# Designing a minibinder for an Actinomycetes zinc finger protein

The target is a zinc finger protein from Actinomycetes, possibly a single domain of it: MQALIFIDLDHVHPVVDGVWHRALLDSVPDPGEDVTMLCGLTAPAGFKSRDSRDSNCVLVMCVHCDYQYRRANGIPIPPNHPALSR

The starting minibinder: GPPPSSFEGAVVRGGKRVLLFMLNEKDSEIVLKELLKNGAKTSKEKVKVFKKVIKEYKLSKADKRILEKIVLLVDANEDLKVEVEFKENN

A model of the two together, with the target as the first chain:
């Protein structure tokens, strides 16, 4: 007999310097372990749910993570997407 | 084959990505006993049992690490839902 423990990761995202990112997690990193975000940033990150981010005023989304997420999931990228500004 | 062991990974369940943690059989029996003894039904109650088990029992290194990571994640994010199931192995 084995215990199976499930945790829903929906809307749980890594946060670095007050900006929330996206990462494709296969496990929970150990404390202090680097996370590689979709934008390519590799850093230690706290993981925060949507409610946790709201409560801590972590409201700024990494636009480069959003761009990569849209590409990976077939979501349209508008021509004025912030990650395309140059 | 070898006895059932601990596991950690992401799986798709009901159209969502969820983390799955599996404890070995010995530590699973400890967790079941303490969950039943404490009548733990909510996610917060289950995490309180995990903290008790970490503190009071000698768990395998892998299972202690798993429970500690779960405790840290849920303590930082009170809205996270923790579901626990128990399955027989062959």
């Amino acid at each position: 007999m084995q215990a199976l423990i499930f945790i829903d990761l929906d809307h749980v995202h890594p946060v670095v310097d007050g900006v929330w990112h996206r990462a494709l997690l296969d496990s929970v990193p150990d404390p202090g372990e680097d996370v590689t975000m979709l934008c390519g940033l590799t850093a230690p990150a706290g993981f925060k749910s949507r409610d946790s981010r709201d409560s801590n005023c972590v409201l700024v989304m990494c636009v480069h993570c959003d761009y990569q997420y849209r590409r990976a999931n077939g979501i349209p990228i508008p021509p004025n997407h912030p990650a395309l500004s140059r | 084959g070898p006895p059932p062991s601990s596991f950690e990974g992401a799986v798709v369940r009901g159209g969502k990505r969820v983390l799955l943690f599996m404890l070995n059989e010995k530590d699973s029996e400890i967790v079941l006993k303490e969950l039943l003894k404490n009548g733990a039904k909510t996610s917060k109650e289950k995490v309180k049992v995990f903290k008790k088990v970490i503190k009071e029992y000698k768990l395998s290194k892998a299972d202690k690490r798993i429970l500690e990571k779960i405790v840290l994640l849920v303590d930082a994010n009170e809205d996270l839902k923790v579901e626990v199931e128990f399955k027989e192995n062959n």

All structures here are modelled, so read every effect on binding as a prediction and not a measurement.

## The paired strands and their flanks

The first mutant is K16A/L72M. On the binder's second strand, K16 forms a salt bridge with target D8, while L72 in the third helix grazes target P31. For this pair, predicted binding is lower, and the starting design remains the template, the design on which mutants are built. A16 has no steady target contact, M72 only brushes target F47, and binder A76 loses its hydrogen bond to target S52. The missing salt bridge is a plausible cost, though either replacement could contribute.

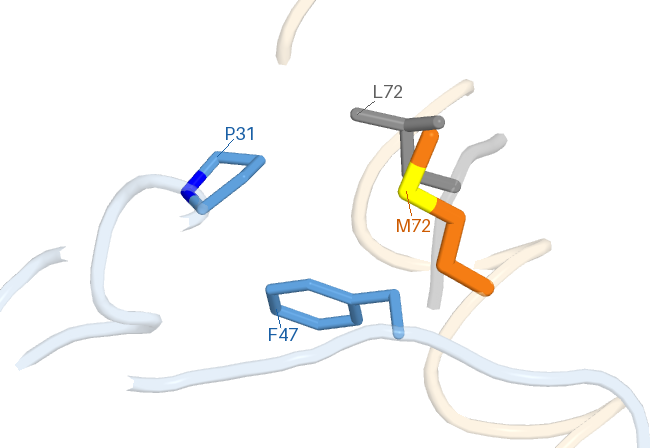
L72M beside target P31 and F47, with the old side chain gray, the new one orange and target residues blue, as in all the close-ups. In every panel, a dashed line is a polar contact in that particular model; some don't hold up in repeat predictions, and the text doesn't count them.

In L23V/D79E, second-strand L23 rests against target A3 and I5, and loop residue D79 hydrogen-bonds to target S49 despite lying near the like-charged D51. As a result of these replacements, predicted affinity is lost. V23 keeps the backbone hydrogen bonds but not the packing, and E79 finds no steady partner. Valine may be too short for one job and glutamate too long for the other.

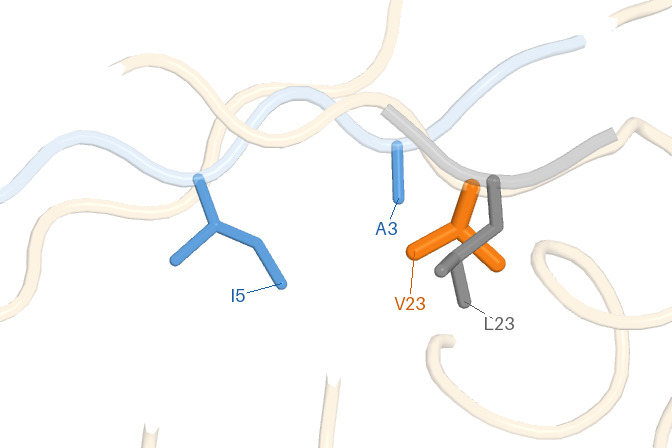
L23V with target A3 and I5.

L20K/E83S/K87L alters the binder strands on both sides of the target's N-terminal strand. L20 lies against target L4 and F6, E83 pairs with the backbone of F6, and K87 pairs with Q2 while touching L4. Set against the template, this mutant is predicted to be inferior. The backbone pairing survives, but neither K20 nor L87 packs against L4, which suggests that covering this hydrophobic target residue matters.

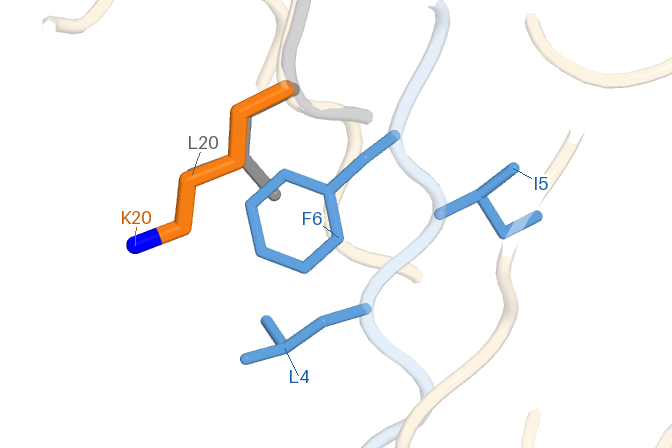
L20K with target L4, I5 and F6.

A10N/E83K/E85R starts from A10, which pairs with and touches target D26, and from third-strand E83 and E85, which pair with target F6 and L4. E85 also leans on the F6 ring. For this mutant, computed binding is far lower. The model cannot place the binder reliably, so there are no new contacts to read. Reversing two neighboring charges might upset the strand, but A10N could also be responsible.

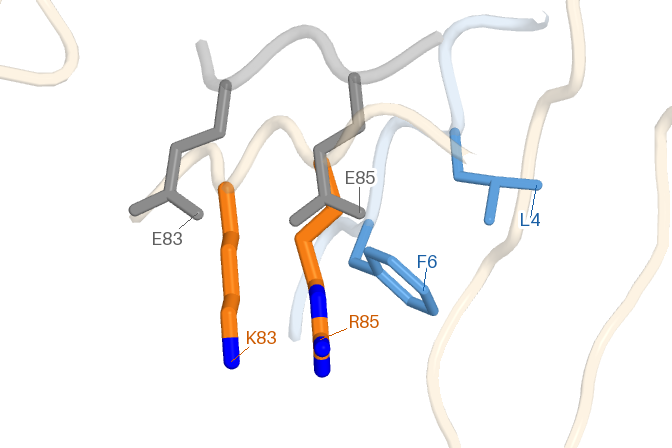
E85R and E83K with target L4 and F6.

In E25Q/N77H, first-helix E25 hydrogen-bonds to the backbone of target M1. Loop residue N77 sits against target K48 and S49, bonding to the F47 and S49 backbone and to S52. With these replacements, predicted affinity falls. Q25 barely reaches M1, and H77 shifts to target V12, F47 and the H13 backbone. Binder F21 and L73 also lose their packing on target I5 and I7. Asparagine's small amide, which both donates and accepts hydrogen bonds, may fit the original site better than a ring.

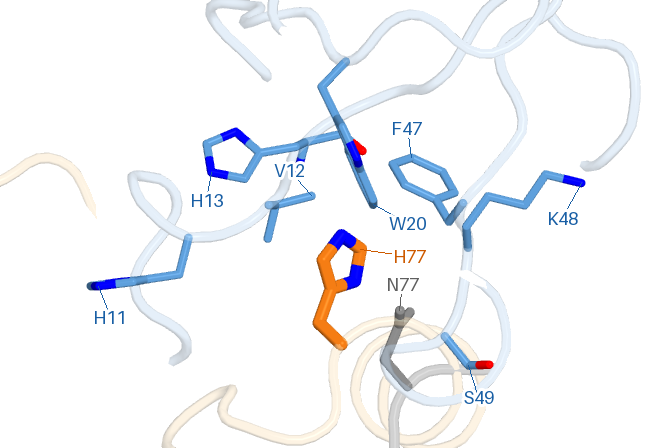
N77H among target H11, V12, H13, W20, F47, K48 and S49.

## Side chains around the target's first strand

L19M/L32K replaces two leucines. Second-strand L19 pairs with the backbone of target I7 and nestles against L9, S27 and V28, while first-helix L32 touches target M1. Compared with the template, the mutant is superior in predicted binding and becomes the new template. M19 keeps the old contacts and extends to target L25 and D26, K32 still touches M1, and binder F21 now reaches target V28. Flexible, unbranched methionine may fill this hollow better, although its effect cannot be separated from that of K32.

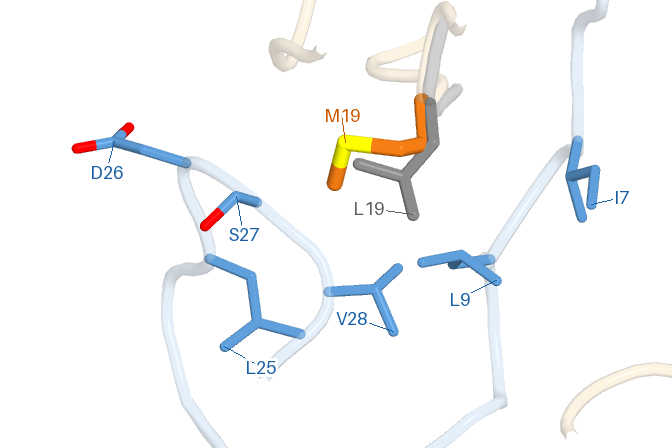
L19M with target I7, L9, L25, D26, S27 and V28.

E8D/V82I/E85D keeps each side chain's chemical class. In the template, first-strand E8 touches target S27 and bonds to the V28 backbone, loop residue V82 contacts target I7, and E85 pairs with target L4 and leans on F6. For this mutant, predicted binding is higher, and all three replacements are carried forward. I82 stays on I7, where binder L80 now joins it, so fuller hydrophobic cover may help. Yet binder D8 only skims its old partners and D85 keeps just the backbone pairing, so the contacts explain the gain only in part.

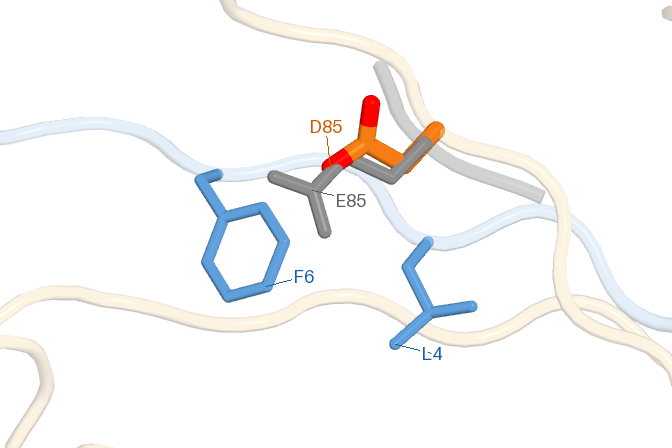
E85D with target L4 and F6.

## Polar contacts at the edges

K16E/N77D/E83K changes the lysine that bridges to target D8, the asparagine bonded to target F47, S49 and S52, and the glutamate paired with target F6. As a result, a great deal of predicted affinity is lost. No dependable binding arrangement emerges. E16 would put one acid beside another, and the D77 side chain cannot donate hydrogen bonds to backbone carbonyls, so there is more than one likely cause.

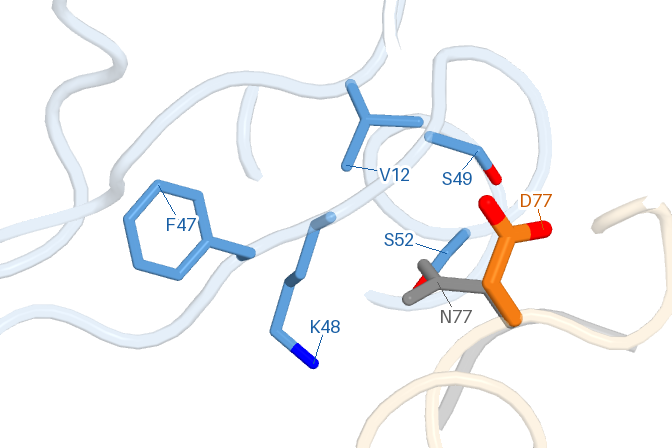
N77D, with the mutant laid onto the template's pose, near target V12, F47, K48, S49 and S52.

In D8A/E25P/N77E, binder D8 lightly touches target S27 and V28, E25 grazes target M1 and Q2, and N77 holds its bonds around target S49. Against the template, predicted binding is far inferior. A8 has no steady contact, P25 rests on Q2, and E77 leaves its site to brush target H11 and V12. Binder F21 also comes off target I5. As with N77H, losing the loop's hydrogen bonds is a reasonable suspect, though not an isolated one.

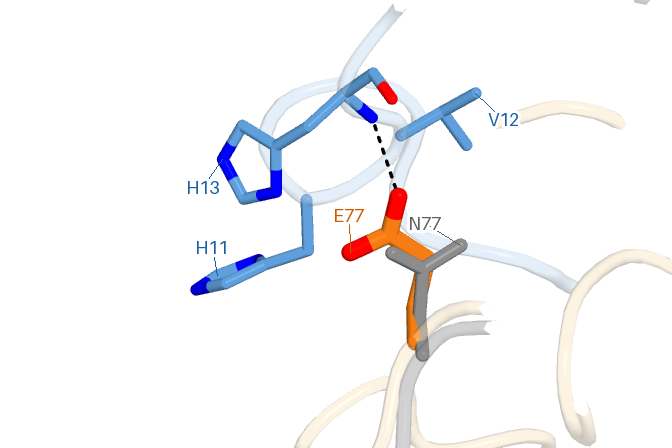
N77E near target H11, V12 and H13, with the template binder laid onto the new pose.

R13G/R17E/L23G involves three strand residues. R13 lies on target F6, and L23 pairs with and packs against target A3. R17 touches target L24, bonds to the L25 backbone and forms a salt bridge with D26. For this mutant, modelled binding is much lower. The binder's position is uncertain, but E17 would be expected to repel D26, and glycines both remove packing and tend to loosen strands.

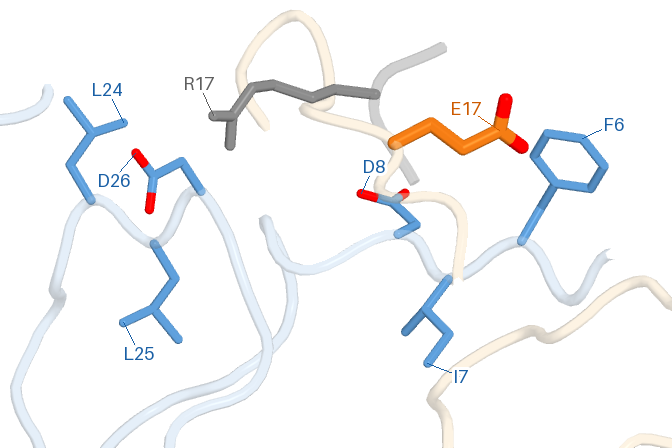
R17E with target F6, I7, D8, L24, L25 and D26.

## The third helix and the loop after it

N77L/D79E/K87R replaces both loop residues that hydrogen-bond to target S49, along with the lysine lying on target L4. With these changes, predicted affinity drops steeply. The model settles on no trustworthy complex. Leucine cannot reproduce asparagine's side-chain hydrogen bonds, and E79 had no steady partner in L23V/D79E, so the loop may have lost its hold.

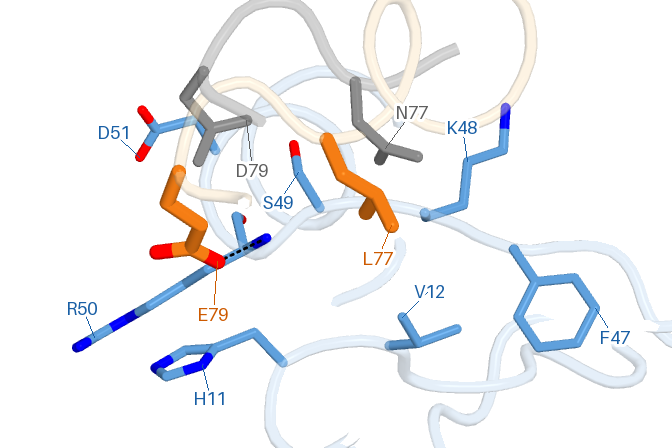
N77L and D79E among target H11, V12, F47, K48, S49, R50 and D51.

In L73F/D79S/L80M, helix residue L73 contacts target V28, D79 sits by target S49 and D51, and loop residue L80 covers target I7 and L9. Measured against the template in the model, this mutant's binding is far inferior. Its docking is unresolved. Phenylalanine may crowd the site, or the loop may need its original side chains. Removing the like charge near D51 is not enough to rescue this combination.

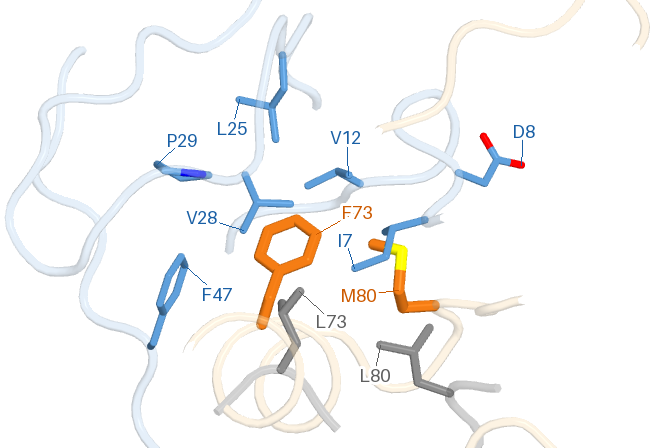
L73F and L80M with target I7, D8, V12, L25, V28, P29 and F47.

R13S/K16E/A76N changes R13 on target F6, K16 at target D8, and third-helix A76, whose backbone bonds to target S52. For this mutant, expected binding is far lower. With no reliable structure, the reason is conjecture: E16 again brings a negative charge to D8, serine offers F6 little surface, and asparagine may be cramped where alanine fitted.

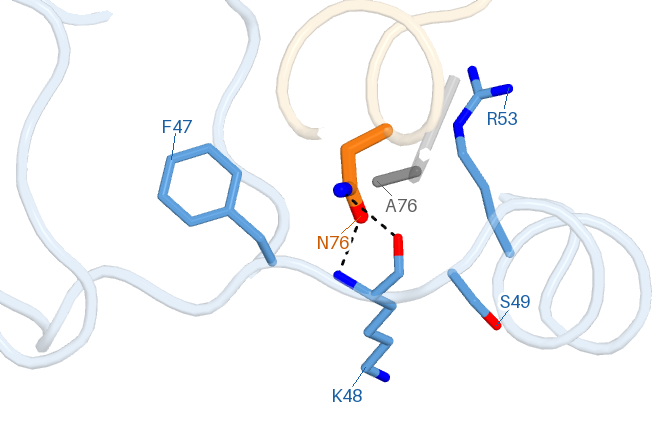
A76N near target F47, K48, S49 and R53.

R17W/L80I/F86V replaces the arginine bridging to target D26, the leucine on target I7 and L9, and third-strand F86, which covers target M1 and A3. As a result, predicted affinity falls sharply. The model gives no convincing placement. Tryptophan cannot make the salt bridge, isoleucine branches closer to the backbone than leucine, and valine is much smaller than phenylalanine. Any of these could matter.

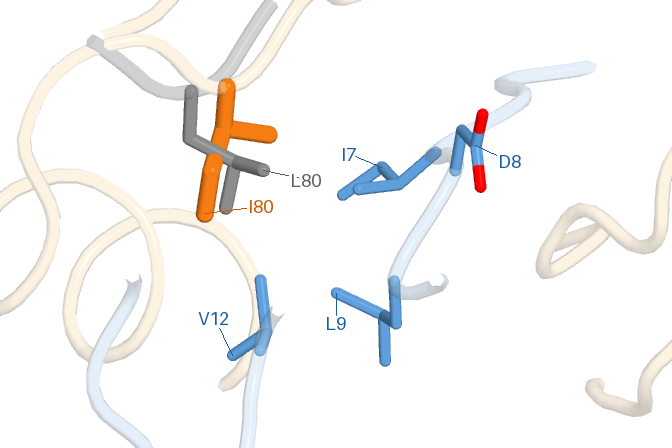
L80I, with the mutant laid onto the template's pose, near target I7, D8, L9 and V12.

K16H/D79T returns to the binder's partners for target D8 and S49. Set beside the template, the mutant is predicted to bind far more weakly. How it would sit is unclear. Histidine is shorter than lysine and mostly uncharged at neutral pH, so it probably cannot keep the salt bridge, while branched threonine may suit the loop less well than aspartate.

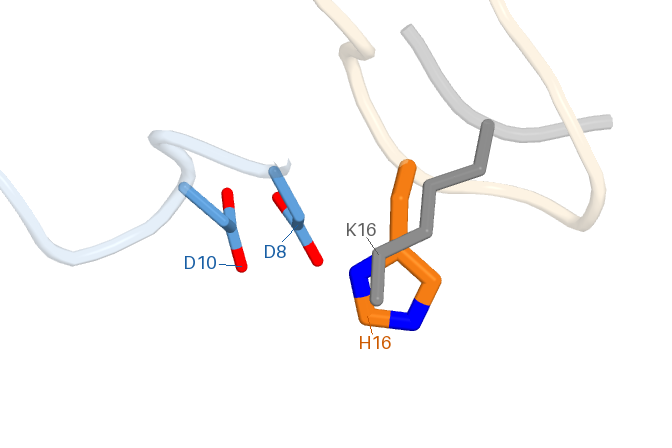
K16H, with the mutant laid onto the template's pose, near target D8 and D10.

## The first helix and the target's N-terminus

E25R/E29L changes two first-helix acids: E25 grazes target M1 and Q2, and E29 rests against M1. For this mutant, predicted binding is about steady, and the template is kept. R25 barely meets M1, while L29 packs there as the glutamate did. Charge seems to count for little at these positions, unless the two effects cancel.

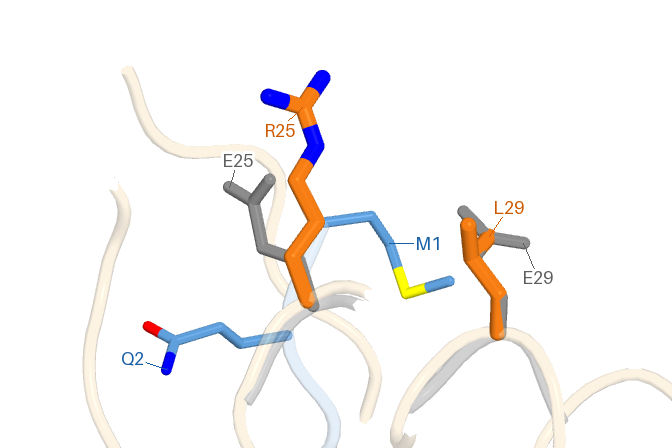
E25R and E29L with target M1 and Q2.

In D8P/R17Y/K32N, binder D8 skims target S27 and V28, R17 bridges to target D26, and K32 touches target M1. As a result of these replacements, much of the predicted affinity is lost. The complex cannot be modelled with confidence. Like glutamate and tryptophan, tyrosine lacks the positive charge that D26 appears to favor, though a proline in the first strand could be disruptive too.

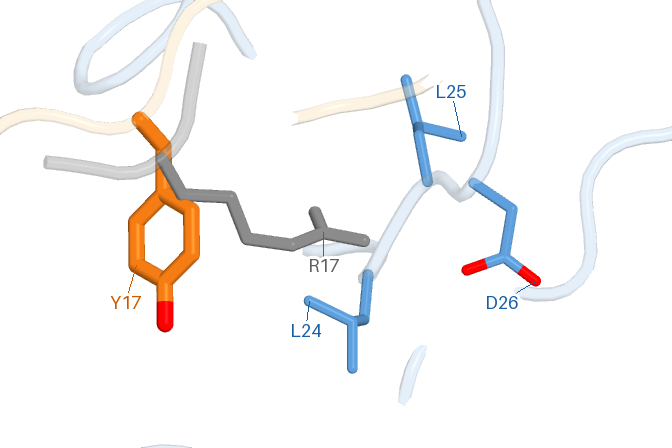
R17Y, with the mutant laid onto the template's pose, near target L24, L25 and D26.

S28Y/F86L alters two binder residues that meet the target's N-terminus. First-helix S28 tucks against target M1, Q2 and A3 and bonds to the A3 backbone, while F86 covers M1 and A3. Against the template, computed binding is far inferior. No clear bound arrangement appears. Tyrosine is probably too bulky for serine's niche, and leucine, like valine earlier, may cover less than the phenylalanine ring.

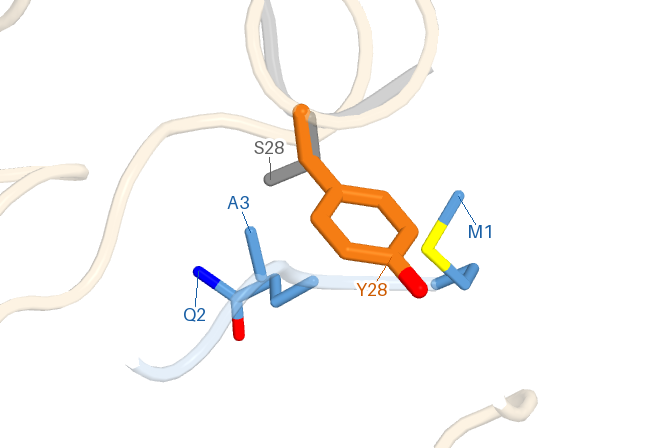
S28Y, with the mutant laid onto the template's pose, near target M1, Q2 and A3.

## What the target wants from a binder

The best design carries E8D/L19M/L32K/V82I/E85D. It has a confidently modelled interface and is predicted to bind far better than the starting design.

Its sequence: GPPPSSFDGAVVRGGKRVMLFMLNEKDSEIVKKELLKNGAKTSKEKVKVFKKVIKEYKLSKADKRILEKIVLLVDANEDLKIEVDFKENN

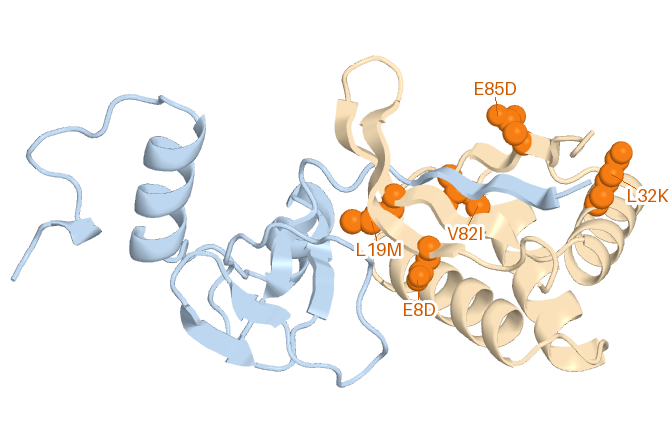
The final complex, with the target pale blue, the binder pale orange and the side chains that differ from the start shown as orange spheres.

Every mutant combines several replacements, so preferences at single positions are inferences. The predictions favor a binder that holds the target's Q2–I7 strand between two strands of its own, using the backbones of M19, F21 and L23 on one side and E83, D85 and K87 on the other. Hydrophobic side chains complete the grip. Binder F21, F50, I70, L80, I82 and V84 cover target I5 and I7, L20 lies on L4 and F6, and L23 and F86 meet A3. A flexible methionine at binder position 19 appears to suit the hollow by target L9 and V28.

Around that core, the predictions favor long, positive side chains facing the target's acids: binder K16 at D8, R17 at D26 and K69 at D30, the last of these never varied. They also favor compact polar residues, with binder N77 and D79 beside target S49 and S28 against target A3. Binder positions 25 and 29 look more forgiving.

The changes to avoid, on these predictions, are removing or reversing the charge at binder positions 16 and 17, replacing N77 or D79, adding bulk at 28, and shrinking the hydrophobic side chains at 23 and 86.